Client: What are the sequences, and how does the starting design sit?
The target, DNA polymerase-3 subunit gamma/tau from Weeksellaceae: MKQEIESASQELPAQHFSDTDLQNEWAVFLSELKTEDVVIFSAIQNFRLGKKDEETVEVLYPSEAARSEFEKVQNRFFNHFKTKVNNQKVKTEFRMEAALRKEVVTTRKKFEKFAEINPLLKDLHELMQFDLS
The starting minibinder: SPSLAEIMLEIIEFLIKKSPKNAPLYKKFYVGTKKIMSSGDPREAIEETKASLTPEEWRRFRVFFLDVFFEAMEKKIVLDANN

Consultant: The binder's fourth helix runs from the target's Asp37, Val38 and Val39 across a largely hydrophobic surface including Phe114, Leu124 and Met128. Its first loop meets target Glu36. All structures and outcomes here are computed, with a prediction rather than an experiment deciding each comparison.

Client: What does the first trial, F69K, do?

Consultant: It is predicted to bind more weakly than the start. Lysine still touches target Leu121 and Leu124, as the fourth-helix phenylalanine does, but its charge probably suits these oily neighbours poorly.

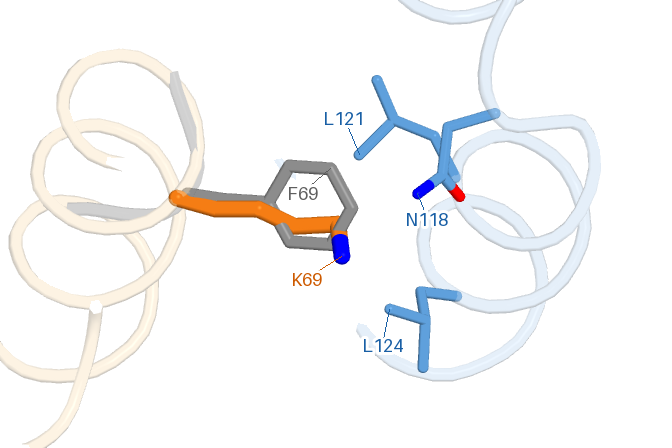
F69K beside target Asn118, Leu121 and Leu124, with the old side chain gray, the new one orange and target residues blue. The close-ups each come from a single predicted structure, whose polar contacts are dashed; the text follows the consensus of the predictions, so the two can differ.

Client: And A5K with W58Y?

Consultant: The prediction is about level with the start. Position 5, in the first helix, has no lasting target contact either way. Tyr58 only grazes target Met128, where tryptophan rests against it, so that contact may be dispensable.

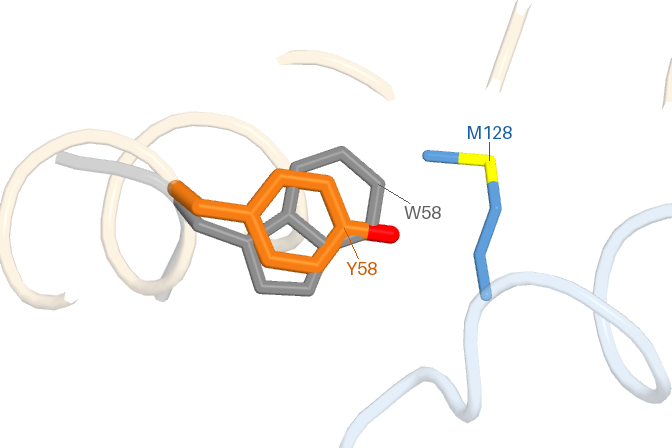
W58Y beside target Met128.

Client: What about F65L with F70V?

Consultant: The pair comes out behind in the prediction. Leu65 keeps target Met128 and Phe130 but loses Leu124, while Val70 trades target Phe114 for Thr107. Smaller side chains may cover this surface less well, though this trial cannot divide the blame.

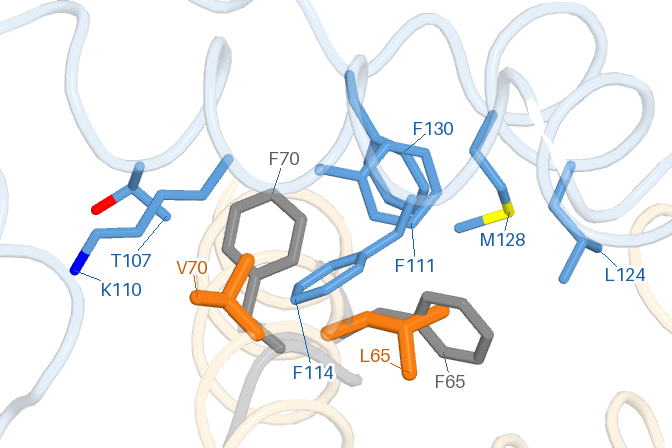
F70V and F65L among target Thr107, Lys110, Phe111, Phe114, Leu124, Met128 and Phe130.

Client: How does F61Y fare?

Consultant: Predicted binding is essentially unchanged. Either ring lies against target Met128, and the added hydroxyl finds no target partner.

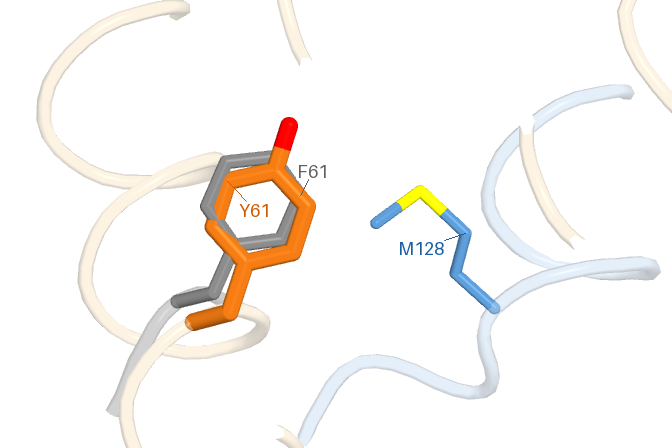
F61Y beside target Met128.

Client: And F65L alone?

Consultant: It roughly ties with the start in the prediction, although leucine retains only target Met128, losing Leu124 and Phe130. That points to F70V, or the combination, as the earlier pair's problem.

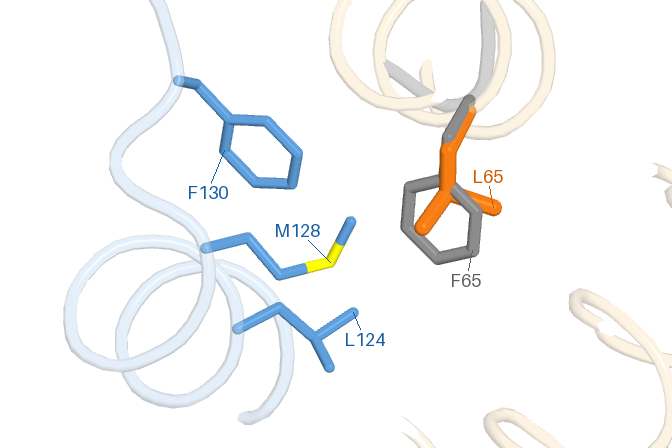
F65L with target Leu124, Met128 and Phe130.

Client: What happens with D67I?

Consultant: It is predicted to bind more tightly and becomes the best design so far. The fourth-helix aspartate sits against target Val38, and isoleucine keeps that contact while adding Ser42. A hydrocarbon probably suits the valine better than a carboxylate, which is costly to shield from water. Salt bridges also appear from binder Glu56 to target Lys72 and binder Arg60 to target Glu69.

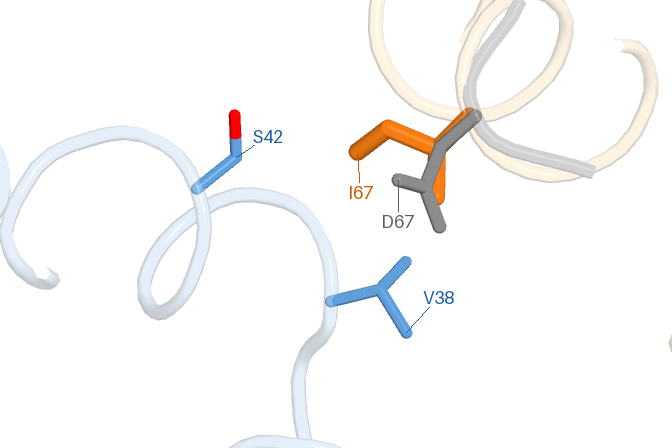
D67I beside target Val38 and Ser42.

Client: With Ile67 carried forward, what does F65M do?

Consultant: The prediction hardly moves. Like leucine alone, methionine holds target Met128 but lets go of Leu124 and Phe130. Binder Phe69 picks up Leu124, perhaps compensating.

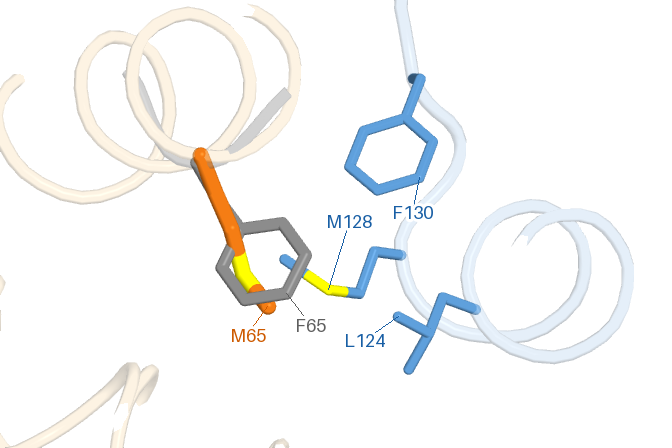
F65M with target Leu124, Met128 and Phe130.

Client: And R60W?

Consultant: Weaker binding is predicted. Binder Arg60 forms salt bridges with target Asp37 and Glu69 and leans on Val39, while tryptophan merely brushes Val39 and Lys72. Losing the charge pairs probably outweighs any relief of repulsion from target Lys72.

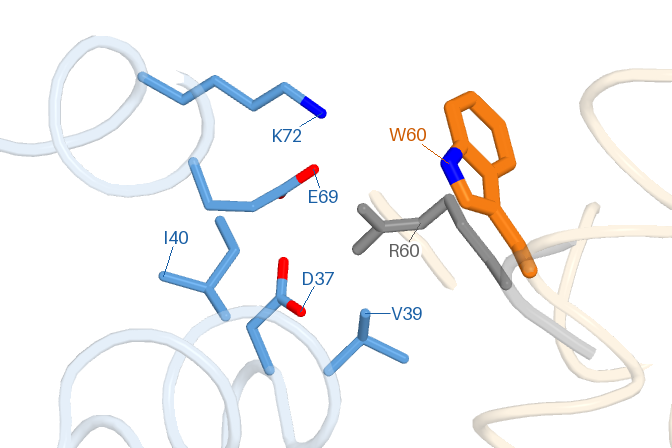
R60W among target Asp37, Val39, Ile40, Glu69 and Lys72.

Client: What about K21V with F65Y?

Consultant: Together they come out ahead in the prediction, and both stay in the best design so far. Valine in the first loop makes no lasting contact but removes a positive charge near target Arg76. Tyr65 keeps the phenylalanine's contacts with target Leu124, Met128 and Phe130. Reduced repulsion is plausible, but neither mutation is isolated.

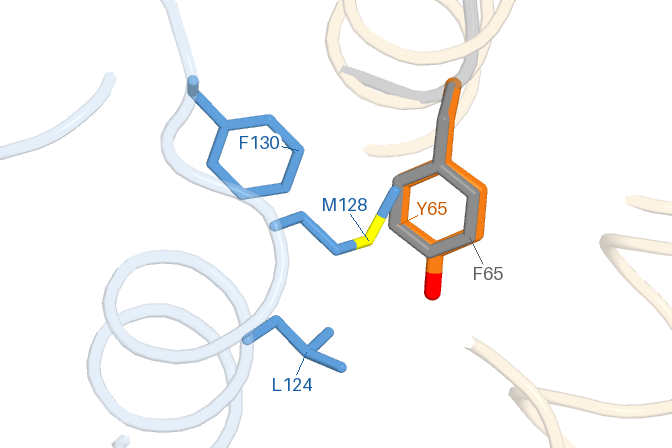
F65Y with target Leu124, Met128 and Phe130.

Client: How do S19Y and F70Y do together?

Consultant: They are predicted to bind far more weakly. Tyr19 gives up the serine's hydrogen bond to the target's Glu36 backbone and bonds to Thr35. Tyr70 keeps target Lys110, Phe111 and Phe114 and adds hydrogen bonds to the Thr107 and Phe111 backbone. Binder Ile77 loses target Phe114, but the contacts hardly explain so large a drop.

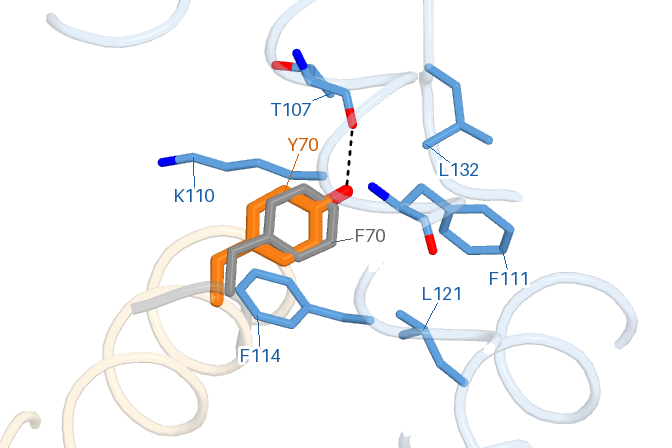
F70Y among target Thr107, Lys110, Phe111, Phe114, Leu121 and Leu132.

Client: And L4A?

Consultant: It makes no appreciable difference to the prediction. The first-helix leucine only skims target Asn118, so alanine probably has little to lose.

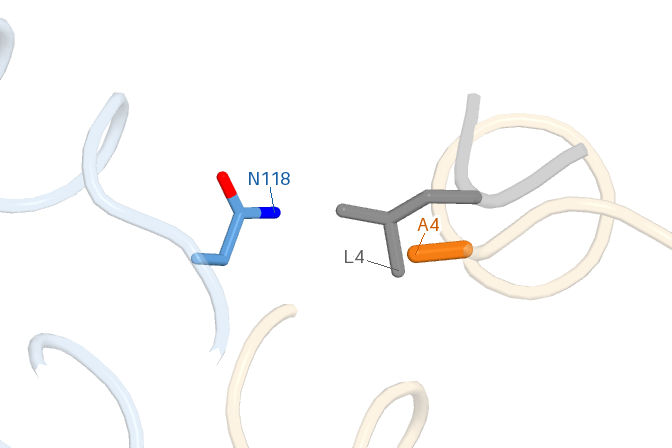
L4A near target Asn118.

Client: What does R62E do?

Consultant: It falls behind in the prediction. Glutamate still touches target Met128 but lacks the arginine's hydrogen bond to the Gln129 backbone, presumably because it cannot donate one. Binder Arg59 also loses its salt bridge with target Glu69.

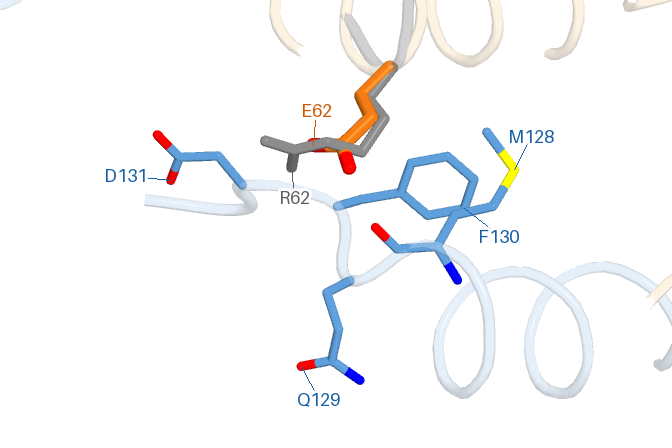
R62E near target Met128, Gln129, Phe130 and Asp131.

Client: What about I46Q with F70I?

Consultant: Much weaker binding is predicted. Gln46, in the third helix, gains a hydrogen bond to the target's Leu127 backbone but loses Met128. Ile70 touches the same target residues as the phenylalanine, perhaps less fully. Binder Pro42 and Met73 also lose hydrophobic contacts. Either mutation could be responsible.

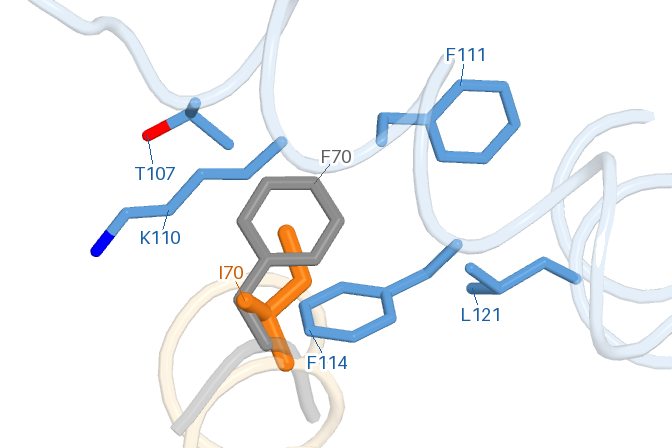
F70I among target Thr107, Lys110, Phe111, Phe114 and Leu121.

Client: And P20K with F70Y?

Consultant: This pair is predicted to bind more tightly, and both join the best design so far. Tyr70 again adds hydrogen bonds to the target's Thr107 and Phe111 backbone. Unlike proline, Lys20 has a backbone NH, and the binder backbone at positions 20 to 22 now hydrogen-bonds to target Glu36. Binder Ser19 switches from that glutamate's backbone to its side chain. Neither mutation earns sole credit, but the result casts suspicion on S19Y in the earlier pairing.

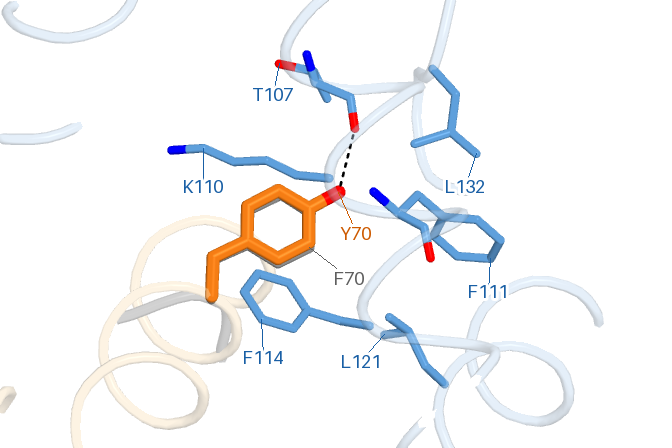
F70Y among target Thr107, Lys110, Phe111, Phe114, Leu121 and Leu132.

Client: How does K75I fare?

Consultant: The prediction stays about the same. Neither side chain at this fourth-helix position makes lasting contact with the target.

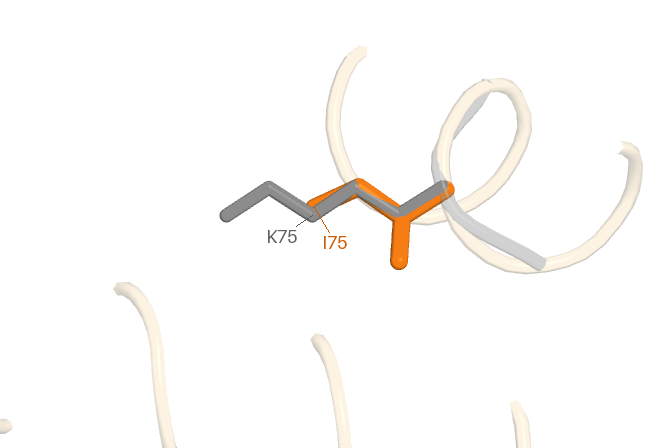
K75I, with no target residue close enough to be drawn.

Client: And R60Y?

Consultant: It comes out behind in the prediction. Tyrosine hydrogen-bonds to target Asp37 and touches Val39, but both of the arginine's salt bridges disappear. As with tryptophan, a neutral ring seems a poor substitute for positive charge here.

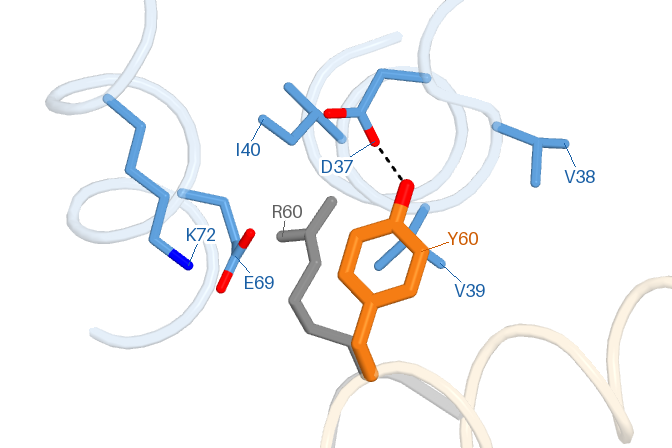
R60Y among target Asp37, Val38, Val39, Ile40, Glu69 and Lys72.

Client: What happens with R62W?

Consultant: It is predicted to bind far more weakly. Tryptophan keeps target Met128 and adds His125 and Phe130, but loses the bond to the Gln129 backbone. Binder Tyr65 loses target Phe130, and binder Arg59 its salt bridge. Both replacements at 62 drop the same two polar links, suggesting these matter, and the bulky ring may also crowd its neighbours.

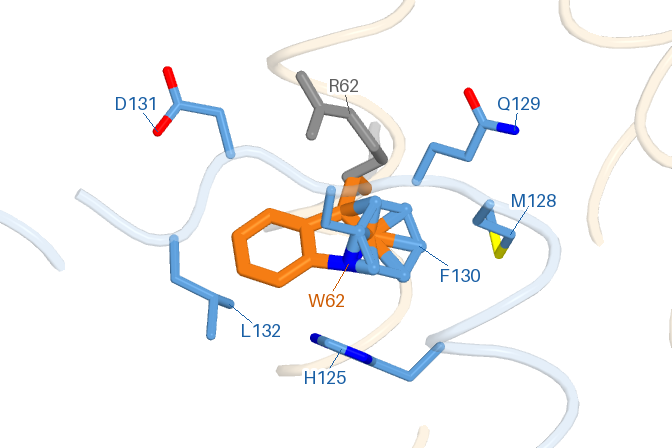
R62W among target His125, Met128, Gln129, Phe130, Asp131 and Leu132.

Client: Which design is best overall?

Consultant: The one carrying P20K, K21V, F65Y, D67I and F70Y. It comes out far ahead of the start in the prediction, with a confidently modelled interface.
Its sequence: SPSLAEIMLEIIEFLIKKSKVNAPLYKKFYVGTKKIMSSGDPREAIEETKASLTPEEWRRFRVFYLIVFYEAMEKKIVLDANN

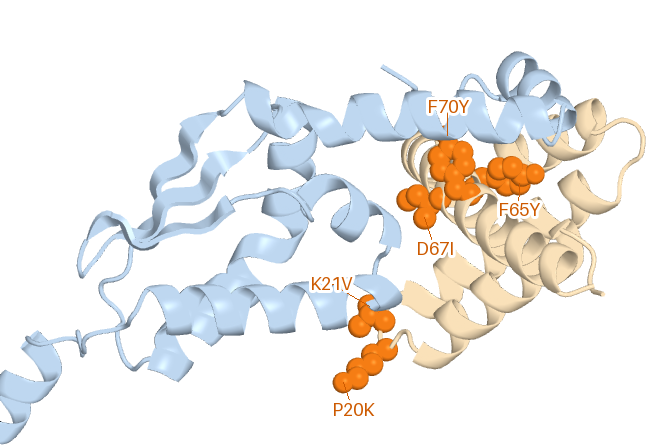
The final complex, with the target pale blue, the binder pale orange and side chains that differ from the start as orange spheres.

Client: So what does this target want from a binder?

Consultant: The predictions favor a fourth helix combining hydrophobic coverage with specific polar links. They favor arginine at 60, for target Asp37 and Glu69, and at 62, for the target's Gln129 backbone. Position 67 does better with isoleucine than aspartate against target Val38, and 69 with phenylalanine than lysine by target Leu121. Position 70 appears to suit an aromatic ring against target Lys110, Phe111 and Phe114, while 65 accepts several largely hydrophobic side chains on target Met128.

On evidence from paired mutations, they also favor a first loop offering backbone hydrogen bonds to target Glu36, without positive charge at 21. They weigh against replacing either arginine or putting lysine at 69 and, less certainly, against tyrosine at 19, glutamine at 46, or valine or isoleucine at 70.